How does a nanobody grip a helical surface where valine, methionine and tyrosine lie among glutamates and arginines? Covering the greasy groups means living with their charged neighbours. That is the problem posed by our target, a sigma-70 family RNA polymerase sigma factor from Nonomuraea.

Target sequence: MPVLNLAFEQLTAEELLAELADPQITEMRAVRVRERLVEMHEGLVSEVTRRYRFRGEPMEDLRQAAYVGLMKAVNGFDPELGHEFRGYAMITMTGEVKRHFRDRTWAIRVP

Starting nanobody: QVQLQESGGGLVQAGGSLRLSCAASGTTVIIELMGWYRQAPGKERELVAGIFYRGRAFYADSVKSRFTISRDNAKNTVYLQMNSLKPEDTAVYYCAAFIFGKKLETYWGQGTQVTVSS

In silico complex, binder last:
Amino acid sequence: MPVLNLAFEQLTAEELLAELADPQITEMRAVRVRERLVEMHEGLVSEVTRRYRFRGEPMEDLRQAAYVGLMKAVNGFDPELGHEFRGYAMITMTGEVKRHFRDRTWAIRVP
Amino acid sequence: QVQLQESGGGLVQAGGSLRLSCAASGTTVIIELMGWYRQAPGKERELVAGIFYRGRAFYADSVKSRFTISRDNAKNTVYLQMNSLKPEDTAVYYCAAFIFGKKLETYWGQGTQVTVSS
């Protein structure tokens, strides 16, 4: 790995989130930072999908909903509000999974 | 006004291969997440694979090791290489695109039929 790549890979989640909060960040840098943050938090996706795996949805759909939620959390987190990112991300991913259940039609059984 | 156009579906014998393509048009913003879903008759739509802009991919367990998702960012196109096809892979395959701006925007293609005969 080139030295510059090593420097990016050494940034902490907190440093990466601070970069995203900077309104001057470029689109390409933001995409790189968001993808790194998702990679660093893959364990949270697994945690959320385990919580909902017995609710009648394929695990694959739950994982996708959780990934969307994680991306929303990464894009929407404000480090200056004093919240922990992990907690915010779990709430956001859980909300996205619940929205997925509401948008799927349980009403096939109930007109 | 993002439009997704799938191609590459068709009829193939079990054990065969197909490559699906999905071209996105109508946007200049980066499409950070693209993916493939499928729906068999009488079943709910399910995720097959997804891929982030920088190439990180994820797969449904049922297709892991047999399918490979990739993307060409210069063409705004995502591909699904499907190897070792089985009759249970028979479905309409849909392309999806996710744009993360102020709010999530989700776009779907029209779908392309894949039929795997035994």
């Amino acid at each position: 790995m080139p030295v510059l790549n090593l420097a990016f890979e050494q940034l902490t989640a907190e440093e990466l989130l601070a970069e995203l909060a900077d309104p001057q960040i470029t689109e390409m840098r933001a995409v790189r930072v968001r993808e790194r943050l998702v990679e660093m938090h893959e364990g949270l996706v697994s945690e959320v999908t385990r919580r909902y795996r017995f609710r009648g949805e394929p695990m694959e759909d739950l994982r996708q909903a959780a990934y969307v939620g994680l991306m929303k959390a990464v894009n929407g987190f404000d480090p200056e509000l004093g919240h922990e990112f992990r907690g915010y991300a779990m709430i956001t991913m859980t909300g996205e999974v619940k929205r997925h259940f509401r948008d799927r039609t349980w009403a096939i059984r109930v007109p | 006004q993002v439009q997704l156009q799938e191609s590459g579906g068709g009829l193939v014998q079990a054990g065969g291969s197909l490559r699906l393509s999905c071209a996105a048009s109508g946007t200049t913003v980066i499409i950070e997440l693209m993916g493939w879903y499928r729906q068999a008759p009488g079943k709910e739509r399910e995720l097959v694979a997804g891929i982030f802009y920088r190439g990180r991919a994820f797969y449904a367990d049922s297709v892991k090791s047999r399918f490979t998702i990739s993307r060409d960012n210069a063409k705004n196109t995502v591909y699904l290489q499907m190897n070792s096809l089985k009759p249970e892979d028979t479905a309409v395959y849909y392309c999806a695109a996710f744009i993360f701006g102020k709010k999530l925007e989700t776009y779907w293609g029209q779908g392309t039929q894949v039929t795997v005969s035994s």

Numbering runs sequentially along each chain, not by an antibody scheme. Structures and outcomes alike are computed predictions, and real binding may differ. Each variant is built from, and compared with, the best design so far, the incumbent.

Problem: After mutating glutamate 32 to leucine and phenylalanine 52 to arginine, how well should the nanobody bind?

Solution: Far less well, by prediction. Binder Glu32 in CDR1 forms a salt bridge with target Arg34, while Phe52 in CDR2 rests against target Glu35, Tyr67 and Met71. The variant cannot be placed reliably; either removing the bridging charge or putting a charge on a greasy patch could be responsible.

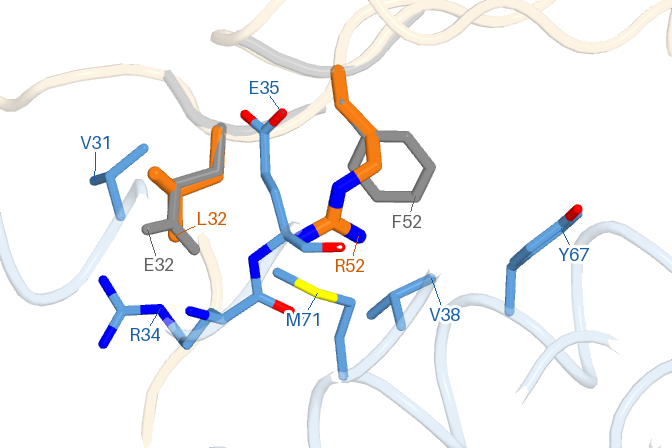
Glutamate 32 to leucine and phenylalanine 52 to arginine, overlaid on the incumbent's pose, with old side chains gray, new ones orange, and target residues including Arg34, Tyr67 and Met71 blue. Throughout, dashed lines are the polar contacts of just the one model drawn; the description keeps to bonds found in a majority of the models.

Problem: Before we order isoleucine 30 to threonine, should we expect it to hurt?

Solution: Yes, predicted binding suffers. Binder Ile30 in CDR1 covers target Glu27, Met28 and Val31. Threonine leaves the pose uncertain, perhaps because it is too small and polar for this patch.

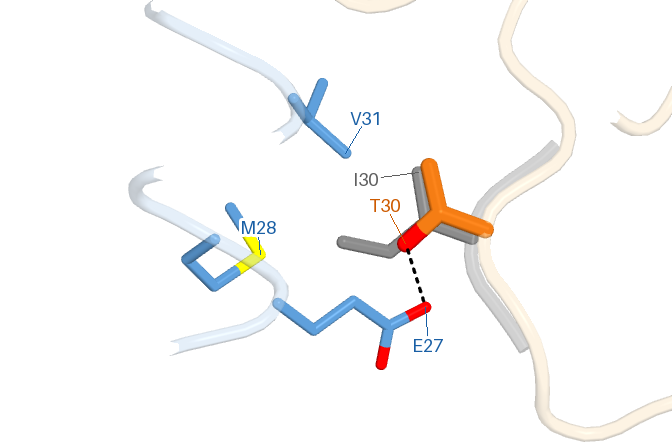
Isoleucine 30 to threonine, beside target Glu27, Met28 and Val31.

Problem: Do glutamate 32 to asparagine and phenylalanine 100 to tyrosine leave modelled binding intact?

Solution: No, it is predicted to be badly impaired, with no dependable pose. Asparagine lacks the charge that pairs with target Arg34, and tyrosine adds a hydroxyl to the CDR3 ring lying on target Met71. We cannot separate their effects.

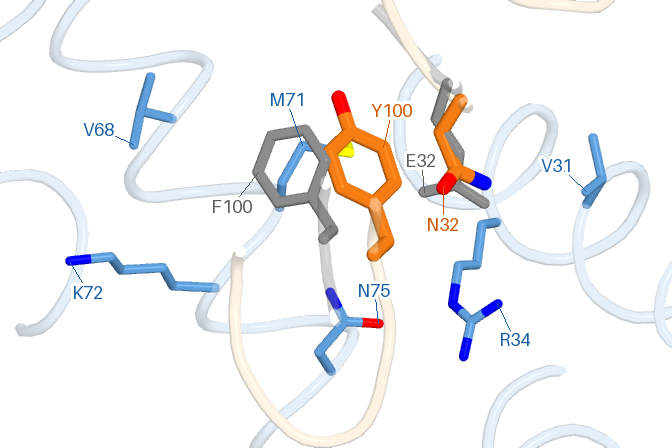
Glutamate 32 to asparagine and phenylalanine 100 to tyrosine, near target Arg34 and Met71.

Problem: Is arginine 56 to leucine likely to strengthen binding?

Solution: Yes, a gain is predicted, and this becomes the incumbent. Binder Arg56 forms a salt bridge with target Glu42; leucine instead lies along target Glu35, Val38 and Glu39. The binder's backbone now hydrogen-bonds to Glu35 at positions 55 and 56, and binder Tyr59 and Asp61 engage target Arg63. Better seating of CDR2 seems to outweigh the losses, which include binder Tyr53's bond to target Glu35 and binder Phe58's contact with target Gln64.

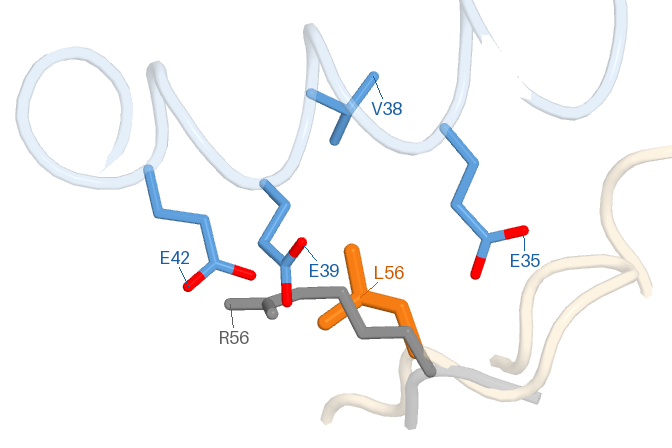
Arginine 56 to leucine, with target Glu35, Val38, Glu39 and Glu42.

Problem: Suppose we mutate isoleucine 30 to tyrosine. Do we expect a poorer binder?

Solution: Yes, a poorer one is predicted. The ring adds contact with target Met28, but the backbone hydrogen bond to target Glu27 disappears. Extra bulk may sit awkwardly here in this design.

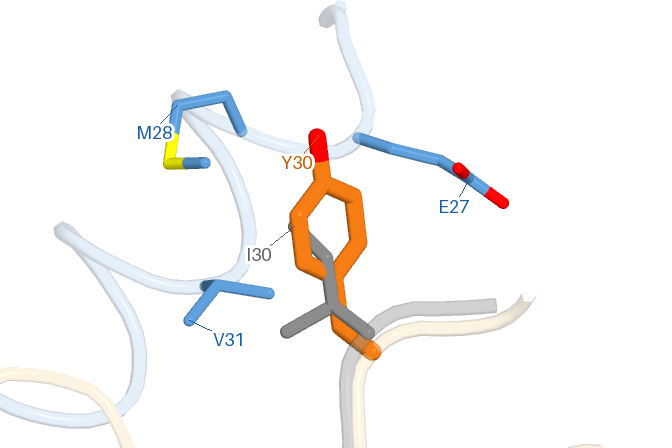
Isoleucine 30 to tyrosine, against target Glu27, Met28 and Val31.

Problem: After phenylalanine 58 to tyrosine, how well should the nanobody bind?

Solution: Better, by prediction, so we carry the mutation forward. The ring keeps its place on target Tyr67 and now touches and hydrogen-bonds to target Gln64, whose amide is a plausible partner for the hydroxyl. Binder Tyr53 also regains its backbone bond to target Glu35.

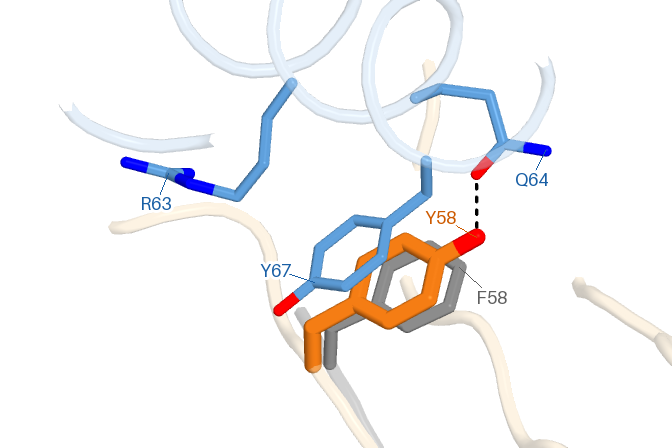
Phenylalanine 58 to tyrosine, with target Arg63, Gln64 and Tyr67.

Problem: Before ordering isoleucine 30 to tyrosine on this new incumbent, should we expect harm?

Solution: Yes, computed binding suffers again. Binder Tyr30 reaches target Met28 while binder Tyr53 loses it, so the rings may compete in this setting.

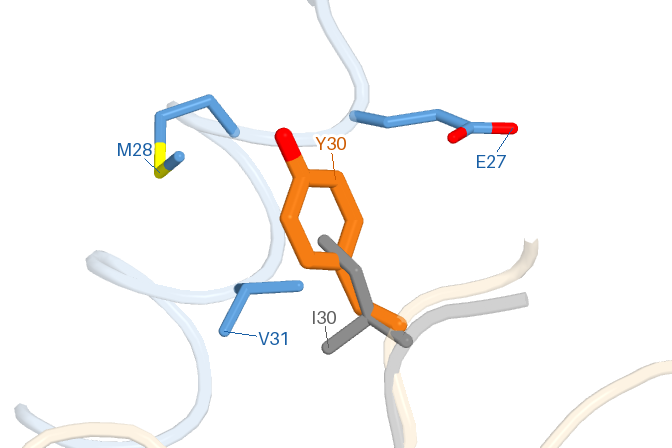
Isoleucine 30 to tyrosine, near target Glu27, Met28 and Val31.

Problem: Does glycine 55 to histidine leave modelled binding intact?

Solution: No, the predicted loss is large. Binder Gly55 bonds through its backbone to target Glu35. No convincing pose emerges with histidine, possibly because this turn needs a backbone shape that glycine adopts most easily.

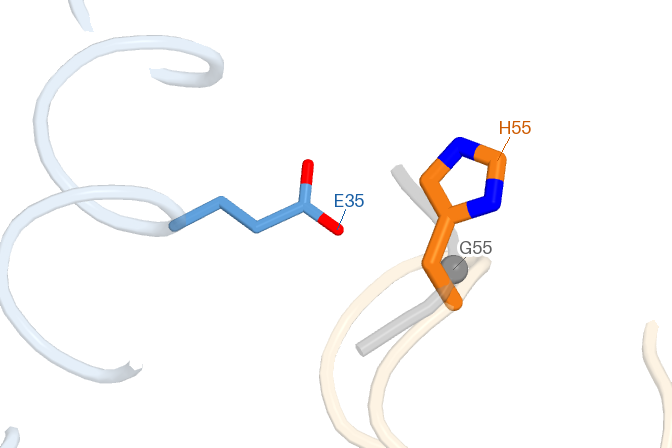
Glycine 55 to histidine, beside target Glu35.

Problem: Is valine 29 to phenylalanine likely to strengthen binding?

Solution: No, it is expected to weaken it greatly. Binder Val29 has no steady target contact, and phenylalanine only grazes target Glu27. Meanwhile binder Gly55 and Leu56 lose their backbone bonds to target Glu35, and binder Glu32 comes near that like charge. Bulk in CDR1 apparently disturbs CDR2.

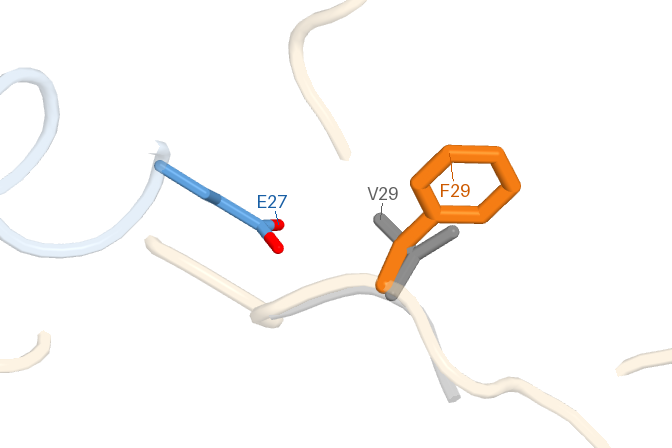
Valine 29 to phenylalanine, beside target Glu27.

Problem: Suppose we mutate phenylalanine 100 to serine and glycine 101 to aspartate. Do we expect a poorer binder?

Solution: Yes, a far poorer one is predicted. Serine hydrogen-bonds to target Arg34, and the aspartate's backbone to target Asn75, which glycine only brushes. But the ring's packing against target Met71 and Lys72 goes, as do the bonds from binder Gly55 and Leu56 to target Glu35. The new polar contacts seem poor compensation.

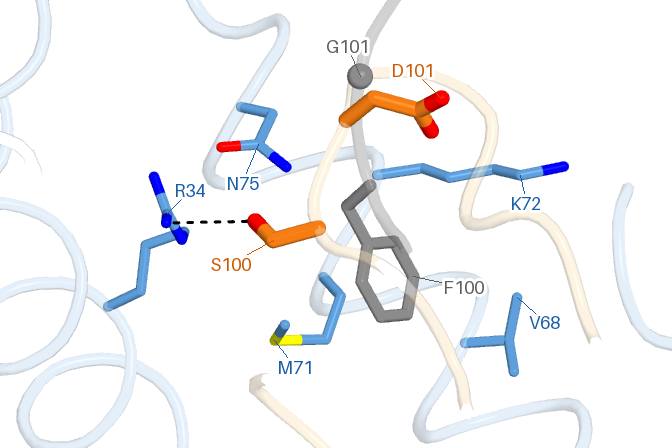
Phenylalanine 100 to serine and glycine 101 to aspartate, with target Arg34, Met71, Lys72 and Asn75.

Problem: After tyrosine 53 to leucine, how well should the nanobody bind?

Solution: Much less well, by prediction. Binder Tyr53 covers target Met28 and Val31 while its backbone bonds to target Glu35. Leucine gives no trustworthy pose, suggesting that greasiness alone cannot replace this ring.

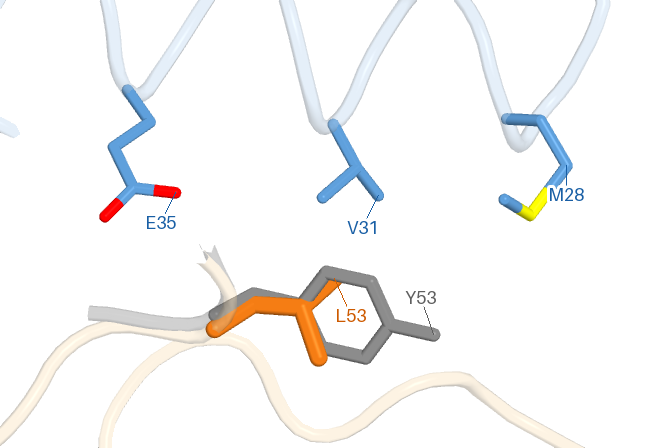
Tyrosine 53 to leucine, with target Met28, Val31 and Glu35.

Problem: Before tyrosine 53 to lysine goes on the order sheet, is it expected to hurt?

Solution: Yes, predicted binding suffers severely, and the placement is uncertain. Despite the glutamates nearby, a flexible, charged chain is probably a poor cover for target Met28 and Val31.

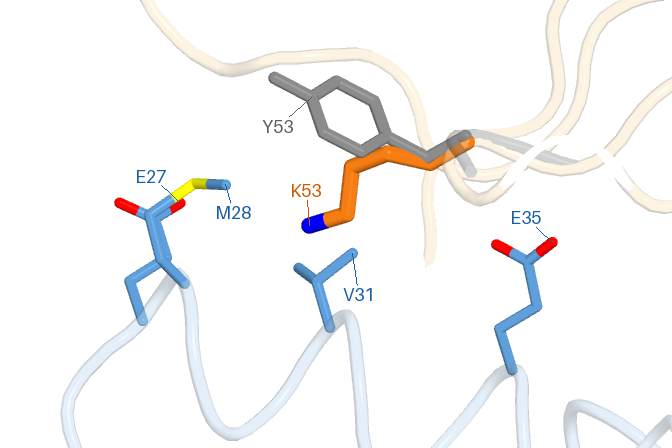
Tyrosine 53 to lysine, overlaid on the incumbent's pose near target Glu27, Met28, Val31 and Glu35.

Problem: Do isoleucine 30 to tyrosine and arginine 54 to valine leave modelled binding intact?

Solution: Yes, it is predicted to improve, and both join the incumbent. Binder Tyr30 adds contact with target Met28. Valine preserves packing against target Arg32 and Glu35, and the backbone bond to Glu35, while removing a positive charge beside Arg32. Relief of repulsion is plausible, since Tyr30 alone loses in earlier designs, but valine is never tested alone and the two may cooperate.

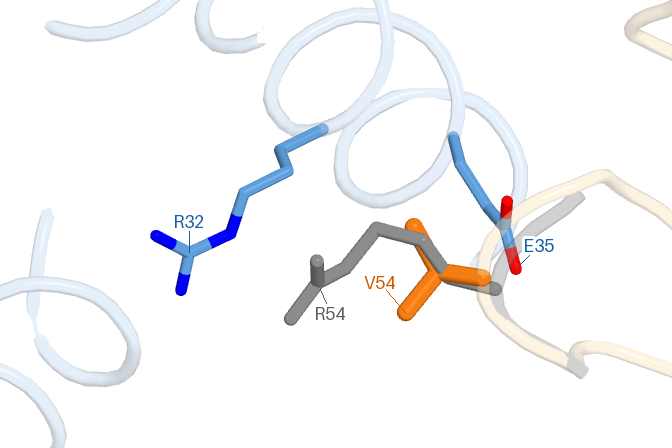
Arginine 54 to valine, with target Arg32 and Glu35.

Problem: Is tyrosine 58 to lysine likely to strengthen binding?

Solution: No, computed binding is far weaker, with no settled pose. Binder Tyr58 offers a flat ring to target Tyr67 and a hydrogen bond to target Gln64; lysine presumably cannot fill both roles.

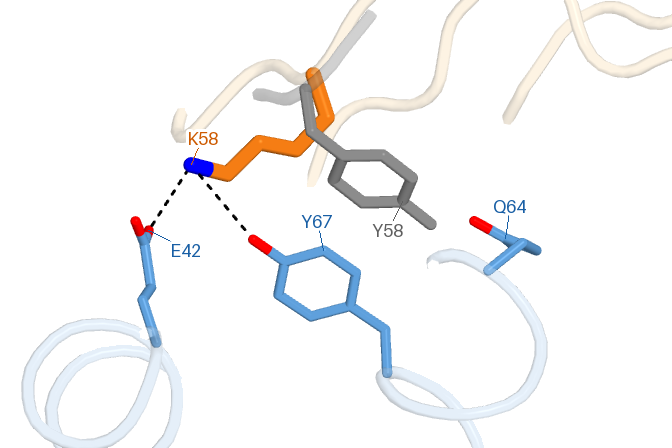
Tyrosine 58 to lysine, with target Glu42, Gln64 and Tyr67.

Problem: Suppose we mutate phenylalanine 52 to lysine and tyrosine 58 to isoleucine. Do we expect a poorer binder?

Solution: Yes, a much poorer one is predicted, and its position is unresolved. Both original rings touch target Tyr67, and binder Phe52 also covers target Val38 and Met71. Removing them probably strips the central packing, though we cannot apportion the damage.

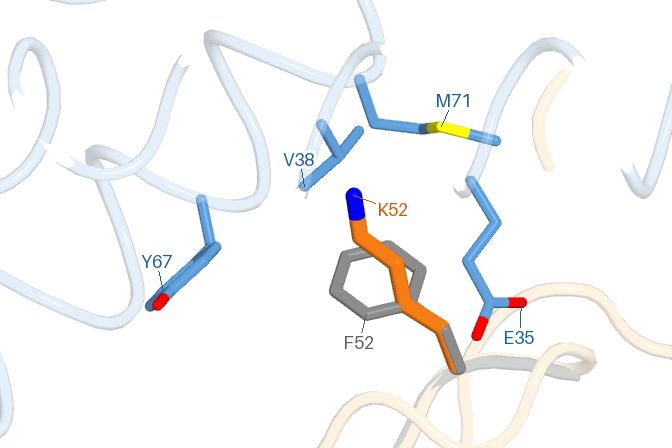
Phenylalanine 52 to lysine, overlaid on the incumbent's pose near target Val38, Tyr67 and Met71.

Problem: After tyrosine 53 to phenylalanine and phenylalanine 98 to leucine, how well should the nanobody bind?

Solution: Far less well, by prediction, with no reliable pose. Binder Tyr53 bonds to target Glu35 through its backbone, which phenylalanine retains, and binder Phe98 touches target Val68, which leucine might also do. The contacts do not explain so large a loss.

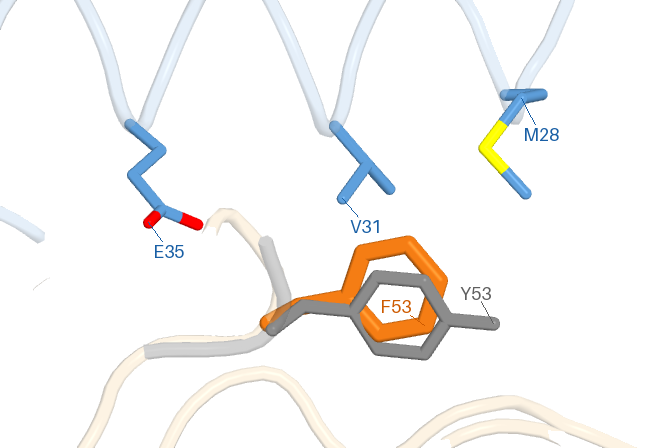
Tyrosine 53 to phenylalanine, overlaid on the incumbent's pose near target Met28, Val31 and Glu35.

Problem: Before we order leucine 56 to arginine, should we expect it to hurt?

Solution: Yes, modelled binding falls sharply. The salt bridge to target Glu42 returns, but position 56 loses target Val38 and Glu35. Backbone bonds from binder Gly55 to target Glu35 and from binder Tyr59 to target Arg63 also vanish. Again, loop seating appears to matter more than this charge pair.

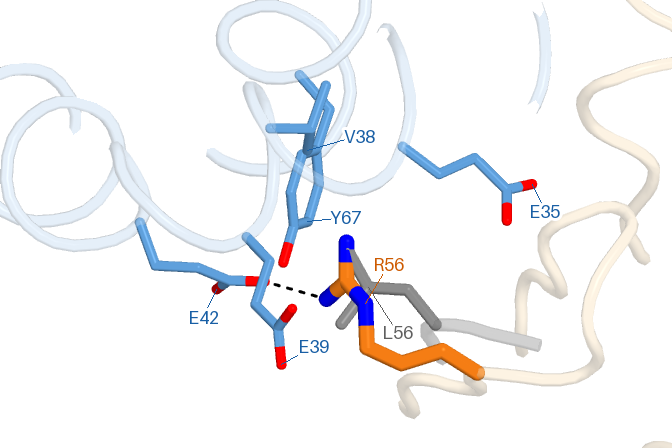
Leucine 56 to arginine, with target Glu35, Val38, Glu39 and Glu42.

Problem: Does glutamate 32 to isoleucine leave modelled binding intact?

Solution: No, it is predicted to be severely impaired, leaving no credible pose. Binder Glu32 touches target Val31 and Met71 and pairs with target Arg34. Isoleucine can offer packing but no charge, so this lone mutation suggests that the salt bridge matters.

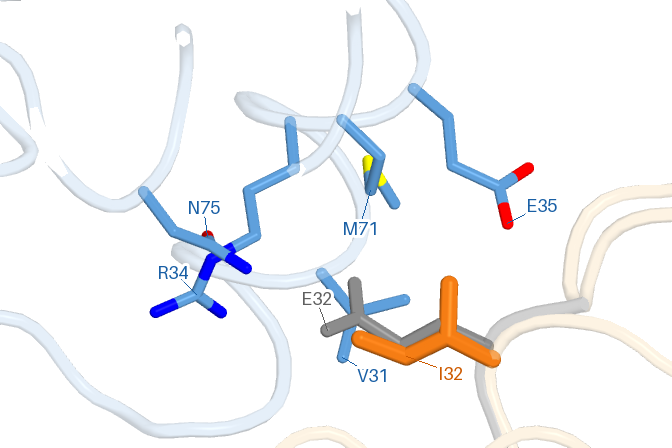
Glutamate 32 to isoleucine, with target Val31, Arg34 and Met71.

The best design overall carries isoleucine 30 to tyrosine, arginine 54 to valine, arginine 56 to leucine and phenylalanine 58 to tyrosine. It is predicted to bind far better than the start, through a confidently modelled interface.

Final nanobody: QVQLQESGGGLVQAGGSLRLSCAASGTTVYIELMGWYRQAPGKERELVAGIFYVGLAYYADSVKSRFTISRDNAKNTVYLQMNSLKPEDTAVYYCAAFIFGKKLETYWGQGTQVTVSS

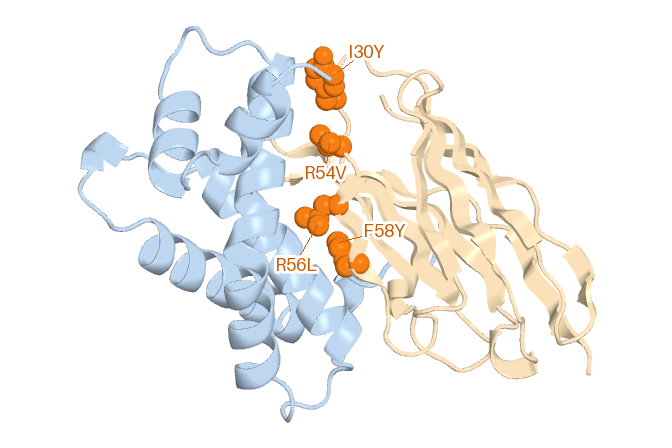
The final complex, with the target pale blue, the binder pale orange, and side chains that differ from the start as orange spheres.

What, then, does this target want? The predictions favor a CDR2 whose backbone, from positions 53 to 56, gathers around target Glu35, with glycine at 55 and leucine at 56. They favor aromatic rings on the binder: Phe52 against target Tyr67 and Met71, Tyr53 over target Met28 and Val31, Tyr58 bonding to target Gln64, and Phe98 and Phe100 near target Val68, although those phenylalanines are changed only in paired mutations. They also favor glutamate at binder position 32, opposite target Arg34, and neutral valine at 54, with tyrosine at 30 favored only in its company.

The predictions discourage bulk at binder position 29, threonine at 30, arginine at 56, and charged or aliphatic replacements for the rings. A new polar contact appears to be a poor trade whenever it costs the loop its hold on target Glu35.